Designing a minibinder against a MerR family DNA-binding protein

The target is a MerR family DNA-binding protein from Actinomycetota, or possibly one domain of it: MRIGDLAAHAGVTAKTVRYYESIGLMEEAPRHANGYRDYGDDALAQLRFIRDSQAAGLSLAETGEILAMKRAGESTCQHTRALLERRLEDIERQIDSLLAAKAELLAMHARAETLDPVACTDPARCQVIEAGRADHHGAHVHGSGPALLGSTIPMRVGA

The starting binder has 67 residues: DNREELLKEIASYMKEISLFQANYDFLAERIKNGEATPEEIKDLKFVGEMIKSLAEDLIEDIEELLQ

Predicted structure:
Amino acid sequence: MRIGDLAAHAGVTAKTVRYYESIGLMEEAPRHANGYRDYGDDALAQLRFIRDSQAAGLSLAETGEILAMKRAGESTCQHTRALLERRLEDIERQIDSLLAAKAELLAMHARAETLDPVACTDPARCQVIEAGRADHHGAHVHGSGPALLGSTIPMRVGA
Amino acid sequence: DNREELLKEIASYMKEISLFQANYDFLAERIKNGEATPEEIKDLKFVGEMIKSLAEDLIEDIEELLQ
Repeated sequence: MRIGDLAAHAGVTAKTVRYYESIGLMEEAPRHANGYRDYGDDALAQLRFIRDSQAAGLSLAETGEILAMKRAGESTCQHTRALLERRLEDIERQIDSLLAAKAELLAMHARAETLDPVACTDPARCQVIEAGRADHHGAHVHGSGPALLGSTIPMRVGA
Repeated sequence: DNREELLKEIASYMKEISLFQANYDFLAERIKNGEATPEEIKDLKFVGEMIKSLAEDLIEDIEELLQ
């Protein structure tokens, strides 16, 4: 099948398929006599595995390790299980961080219901948010302060 | 019709950007925790390049819709 058909069957774009090939994650298909690449069922299975691994939260490096072991005829079950356990631990930490962020937001919301509107007259400050920070020794009012790169942080970096 | 095809392509680009964004988020958390390997840190560059390339294609399709 052509790259467009392969990509459609796996739920990706042709650009993503070419990208996986360029970094060596996916094997390049042989060229047809007229110059286009012809992808077989093995390519579709490999592409689905890469996508399923990404959706499970495995890194491209981790996915590549499993594929290299499979190509070498090695058993991958123990290695894959260890990676999945590690990923589950990552998810549990993210859940805990989001629960902490939710609790902080609920506390700020509750304080906003009880604050005197006259006390909220400082144009440079938000008393609801600043009071939250004062109440949490070492905690962050807008969630927490890891990297902003993750986009998993509501208004601050999470822990 | 060309409009219907463009809308399907846009949806596909958005779906893929979302997947690569999720992968970025997982890697960033591992880096924060000191758990990322050098290969995983290198993967951030690849994920970023892919998101950029998909967004460029998305914008091109949106520009065509505006015609």

The site includes the target's T13, K15, T16 and Y19, a stretch from Q54 to E62 containing a loop, and a charged helix bearing R86, R87, D90 and R93. The binder meets it with two helices joined by a loop. All structures and binding effects described here are computed predictions, not measurements. Each variant edits the parent sequence, meaning the best binder so far, and is compared with it.

What does K32R/E40Q do? Binder K32, in the first helix, has no steady partner, while E40, in the second, hydrogen-bonds to target S59 and forms a salt bridge with target R86. The pair is predicted to be damaging and is dropped. The variant cannot be placed reliably on the target. Losing the salt bridge may be responsible, but neither edit is tested alone.

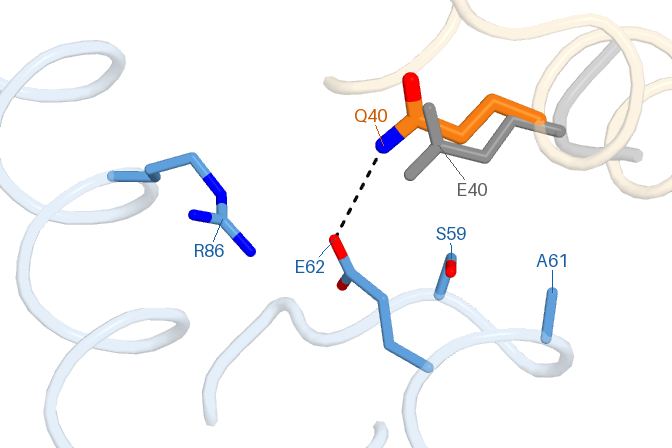
E40Q beside target S59, A61, E62 and R86, with the old side chain gray, the new one orange and target residues blue. The close-ups each come from a single predicted structure, whose polar contacts are dashed; the description keeps to bonds found in a majority of the models.

How does R30T fare, replacing a first-helix arginine that forms salt bridges with target E62 and D90? It is a predicted loss, so the parent sequence stays. No dependable binding geometry emerges, plausibly because a short, neutral threonine cannot pair with either acid.

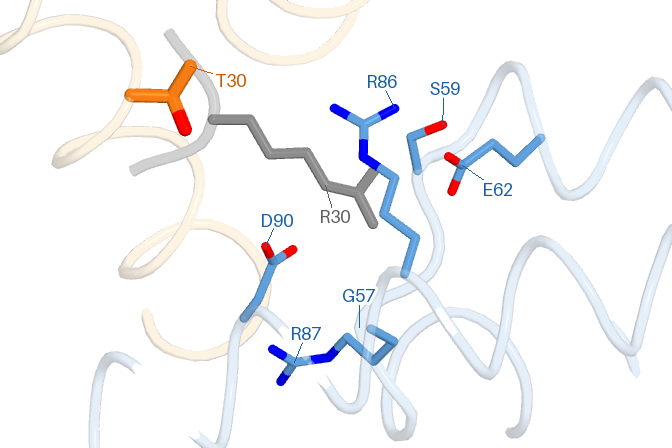
R30T with target E62, R86 and D90.

What follows from E16D/E35T? Binder E16, in the first helix, hydrogen-bonds to target T13 and T16. In the binder's loop, E35 pairs with target R93, lies near target D90 and bonds through its backbone to target R86. The variant is predicted to be beneficial and becomes the parent sequence. Both new residues keep the hydrogen bonds, and binder F26 and R30 gain packing. Threonine gives up the salt bridge but also removes a negative charge near target D90, which may be a favorable trade, though the shorter aspartate could also contribute.

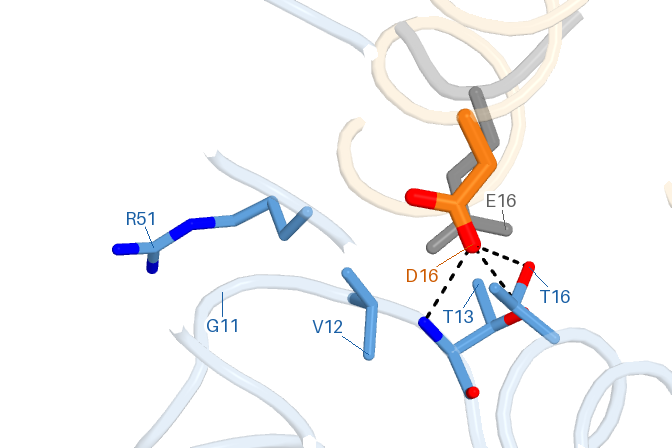
E16D with target V12, T13 and T16.

What happens with R30H/E40M, which replaces the binder's salt-bridge partners for target E62, D90 and R86? The result is a predicted loss, and neither edit is kept. The binder shifts, its histidine only grazes target R86 and D90, and its methionine finds no lasting contact. Binder T35 also loses its backbone hydrogen bond. The charge pairs probably help hold this end in position.

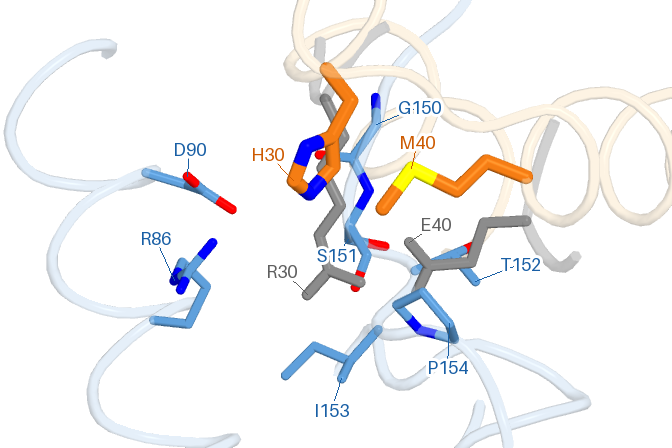
R30H/E40M near target R86 and D90, with the old binder superposed on the new placement.

And R30M alone, given that the arginine now packs against target R86 and D90 besides making its salt bridges? This is predicted to be strongly deleterious, and arginine stays. The variant has no well-defined placement. Methionine is long and flexible but uncharged, suggesting that length cannot substitute for positive charge here.

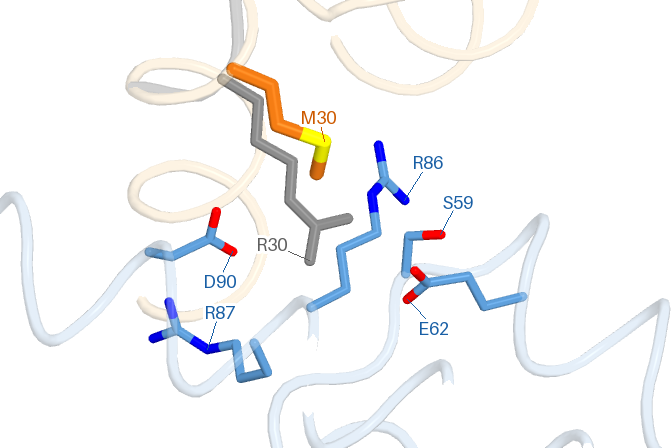
R30M overlaid on the earlier complex, near target E62, R86 and D90.

What is the effect of F20M, where the first-helix phenylalanine rests against target T16, Y19, Y20 and Q54? A large predicted loss rules it out. Methionine only brushes target Y20 and Q54, and binder M50 loses its packing with target K15. A broad, rigid ring seems to fill this surface in a way that a flexible chain cannot.

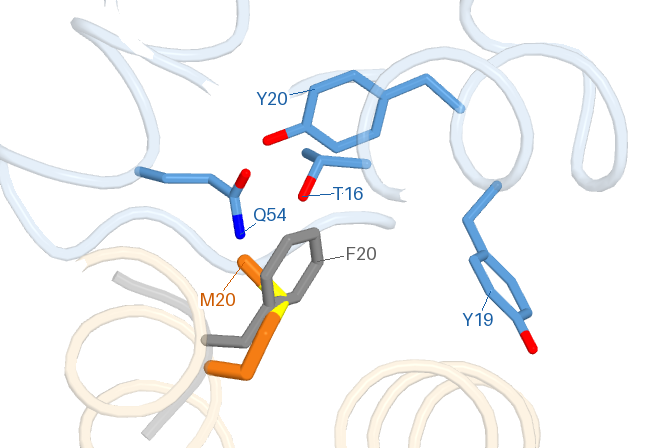
F20M among target T16, Y19, Y20 and Q54.

How about M50Y, at a second-helix position that packs against target K15, T16 and Y19? It is predicted to be advantageous and is carried forward. Tyrosine retains that packing and adds hydrogen bonds to the target's T16 side chain and the backbone of K15 and T16. The likely benefit is a ring that covers the surface while bringing a hydroxyl to polar partners.

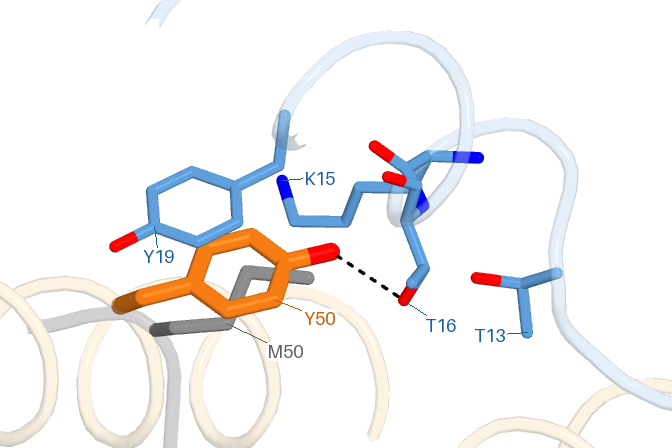
M50Y with target K15, T16 and Y19.

What comes of N23L/F46M? Binder N23, in the first helix, hydrogen-bonds to target Q54, while F46, in the second, now only skims target Y19. The pair is predicted to be neutral, leaving the parent sequence unchanged. Leucine packs against target Q54 and L60, and methionine reaches target I23. The added packing may offset the lost hydrogen bonds.

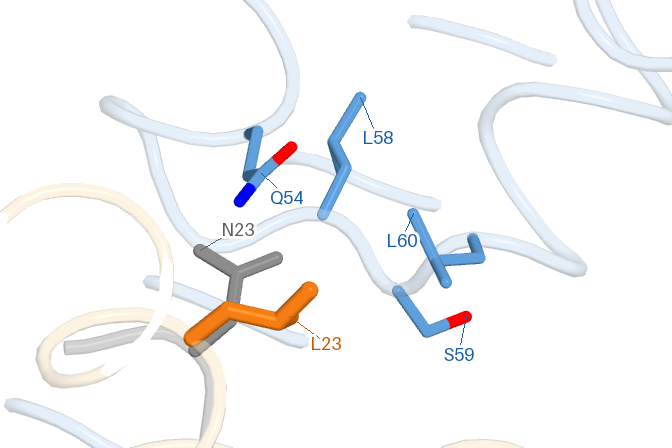
N23L with target Q54, L58, S59 and L60.

Where does N33H/D43E lead? Binder N33, at the end of the first helix, lightly touches target R93, and D43, in the second, hydrogen-bonds to the backbone of target A61. This is a predicted gain, and both edits are kept. Histidine packs against target R93, while glutamate lies against target S59 and L60 and bonds to the backbone of both L60 and A61. Its extra reach may suit those backbone NH groups, although the credit cannot be divided between the edits.

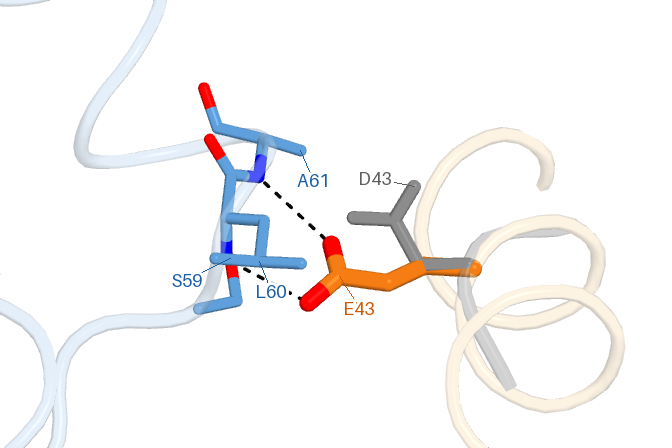
D43E with target S59, L60 and A61.

What does E29D change, shortening a first-helix side chain that rests on target Q94? It is predicted to be tolerated, without a gain, and is not adopted. Aspartate forms a salt bridge with target R93 but also approaches target D90, so attraction and repulsion may cancel.

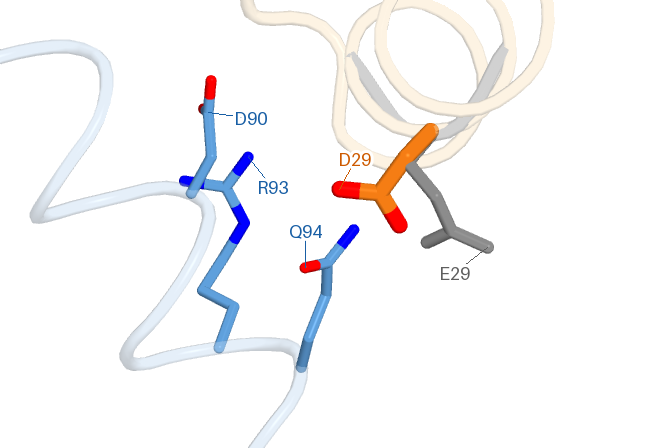
E29D near target D90, R93 and Q94, with the old binder superposed on the new placement.

How does L27Y/F46Y compare? Binder L27, in the first helix, has only a glancing contact with target S59, as binder F46 does with target Y19. The variant is predicted to be deleterious and is set aside. Binder Y27 packs against target S59 and bonds to the target's L60 backbone, while Y46 remains marginal. Binder F26 loses its packing with target L58, but the contacts do not clearly explain the result.

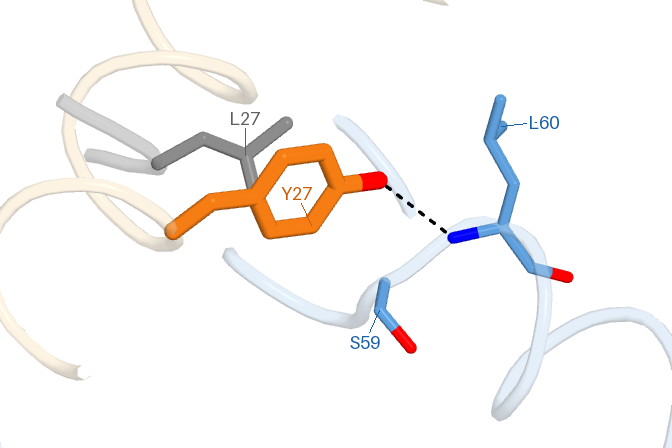
L27Y with target S59 and L60.

What about L19M/F26I/F46G/S53D? In the binder's first helix, L19 contacts target Q54 and A55, and F26 contacts target G57, L58, S59 and R87. In its second, F46 grazes target Y19 and S53 hydrogen-bonds to target K15. Together the edits are predicted to be advantageous, and all enter the parent sequence. Methionine retains target Q54, isoleucine retains target G57 and R87, glycine hardly engages, and aspartate packs against target K15. The reduced contacts do not explain the gain. Negative charge near that lysine might help, but no salt bridge from the new aspartate appears.

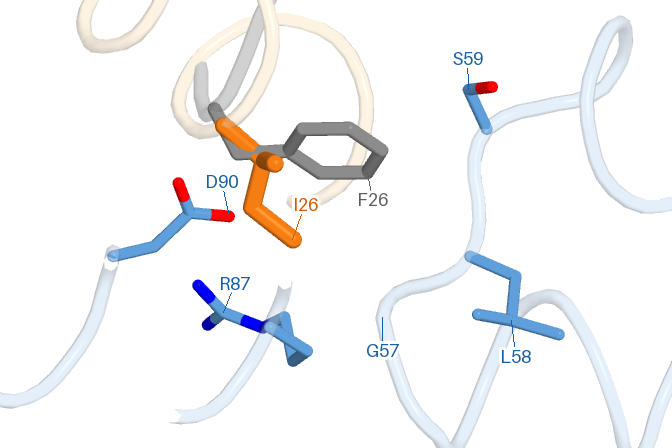
F26I with target G57, L58, S59 and R87.

What results from M19N/E29S/E43Q/Y50K? Binder M19 rests on target Q54, E29 brushes target Q94, E43 bonds to the backbone of target L60 and A61, and Y50 engages target K15, T16 and Y19. The predicted loss is large, and the edits are discarded. No reliable complex is obtained. Lysine near target K15 could be repulsive, and glutamine lacks the charge that suits backbone NH groups, but no single cause is isolated.

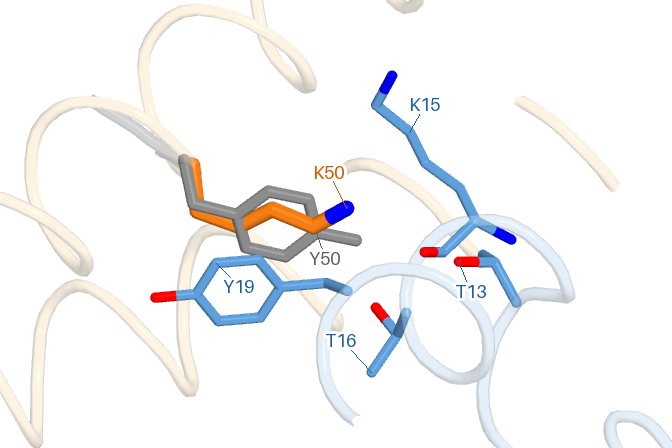
Y50K overlaid on the earlier complex, near target K15, T16 and Y19.

How does the binder respond to N23R/E29L/K32L/E43D? Its N23 now bonds to target Q54 and the target's L58 backbone, and its E43 to the backbone just beyond, while its E29 and K32 make little or no contact. The combination is predicted to be severely damaging and is not kept. Its position on the target is uncertain. Arginine may crowd the asparagine's site, and returning to aspartate shortens the reach at position 43, though the leucines could also matter.

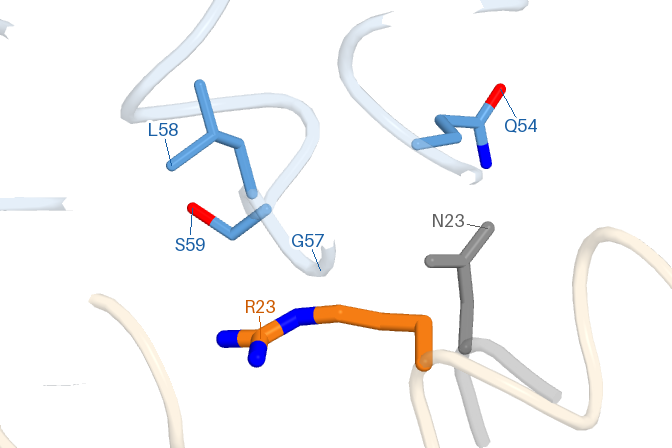
N23R with target Q54, G57, L58 and S59.

What does F20L/R30Q do, replacing the ring against target T16, Y19, Y20 and Q54 and the arginine paired with target E62 and D90? It brings a large predicted loss, so the parent sequence stands. Leucine scarcely reaches target Q54, and glutamine offers a hydrogen bond to target D90 in place of the salt bridges. Binder N23 and E40 also lose hydrogen bonds. Both edits probably cost something, given the earlier single edits at these positions.

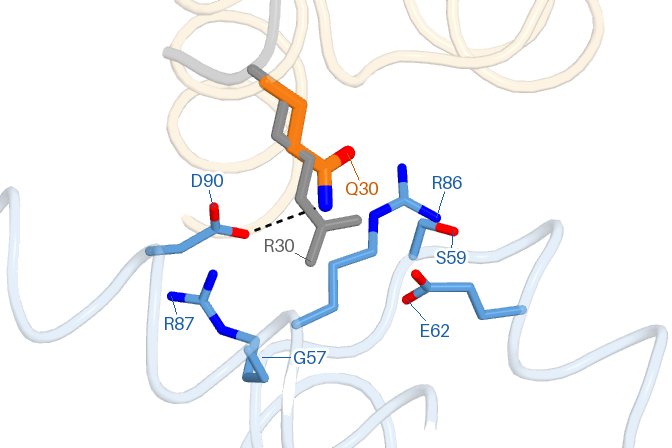
R30Q with target E62, R86 and D90.

What happens when H33W enlarges the ring lying against target R93? The edit is predicted to be neutral, and histidine stays. Tryptophan packs against the same arginine, so its extra surface apparently adds little.

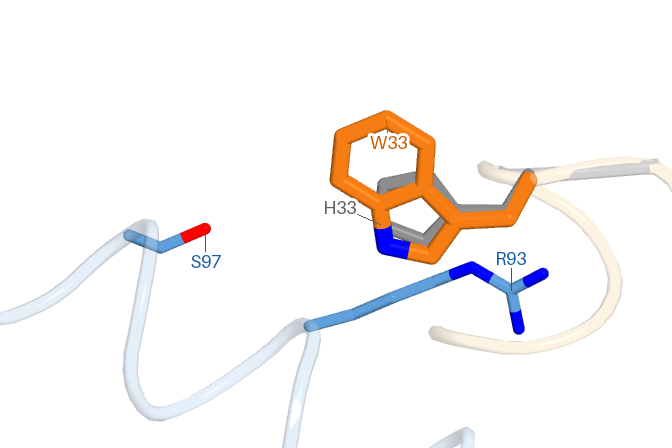
H33W with target R93 and S97.

How does R30S/L54I turn out? Binder R30 bridges target E62 and D90, and L54, in the second helix, lies against target K15. The variant is predicted to be strongly damaging and is rejected. Isoleucine keeps the lysine contact, but serine makes no salt bridges, and binder E40 lets go of target S59. Losing the arginine is the likelier cause, in line with the other edits there.

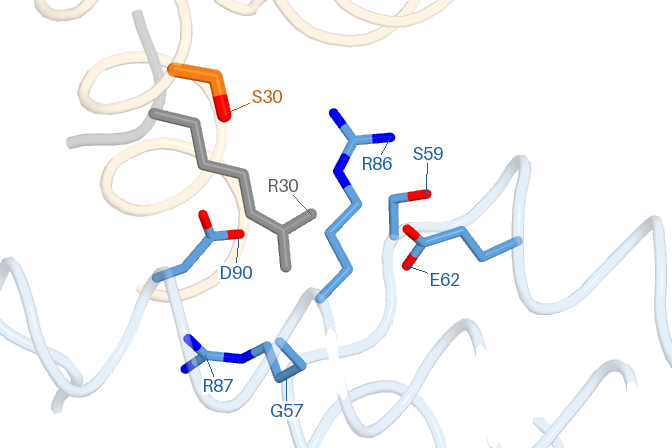
R30S with target S59, E62, R86 and D90.

What is the effect of H33F/T37S, where binder H33 rests on target R93 and T37, in the binder's loop, skims target R86? The pair is predicted to be tolerated but no better, and is not carried forward. The new residues keep those contacts, suggesting that several rings suit position 33. Binder N23 loses its contacts with target Q54 and L58 without an evident net cost.

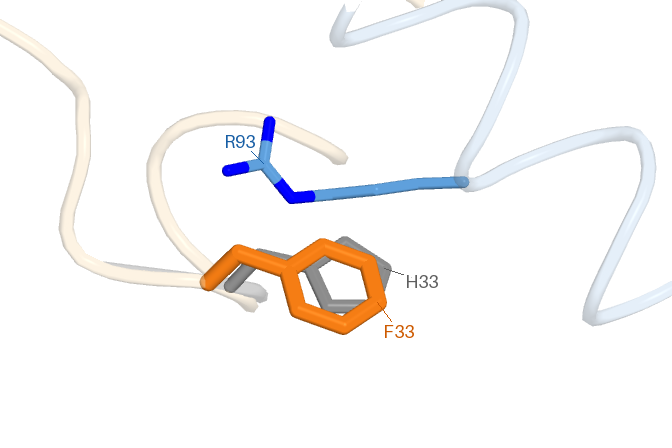
H33F with target R93.

The best design overall carries E16D/L19M/F26I/N33H/E35T/D43E/F46G/M50Y/S53D, with a confidently modelled interface and a large predicted gain over the start. Its sequence is: DNREELLKEIASYMKDISMFQANYDILAERIKHGTATPEEIKELKGVGEYIKDLAEDLIEDIEELLQ

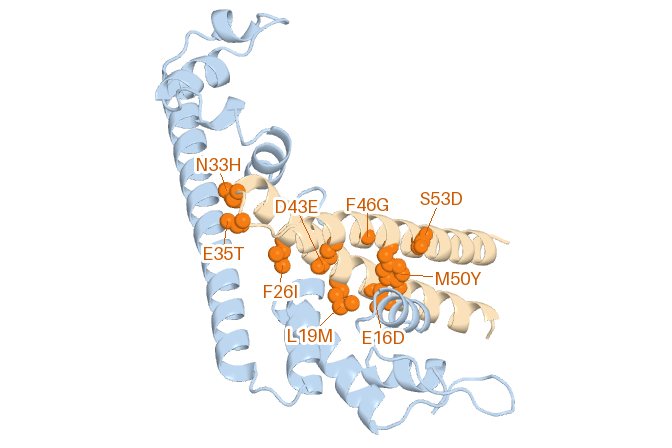
The final complex, with the target pale blue, the binder pale orange and side chains that differ from the start as orange spheres.

Against this target, the predictions favor two aromatic anchors on the binder: phenylalanine at 20, against target T16, Y19, Y20 and Q54, and tyrosine at 50, packing and hydrogen-bonding at target K15 and T16. They also favor arginine at binder position 30, pairing with target E62 and D90. Single edits support all three choices.

With less direct support, they favor acidic binder residues: D16 at target T13 and T16, E40 at target S59 and R86, and E43 at the backbone of target L60 and A61. Binder D57 pairs with target K15 but is never varied. There appears to be more freedom at binder position 33, which accepts several rings, at 23, where leucine is tolerated in a paired edit, and at 46, which needs no large side chain. The main things the predictions warn against are removing the binder's charge at 30 and trading its ring at 20 for an aliphatic chain. More tentatively, they disfavor neutralizing its E40 or E43 and placing a positive side chain beside target K15.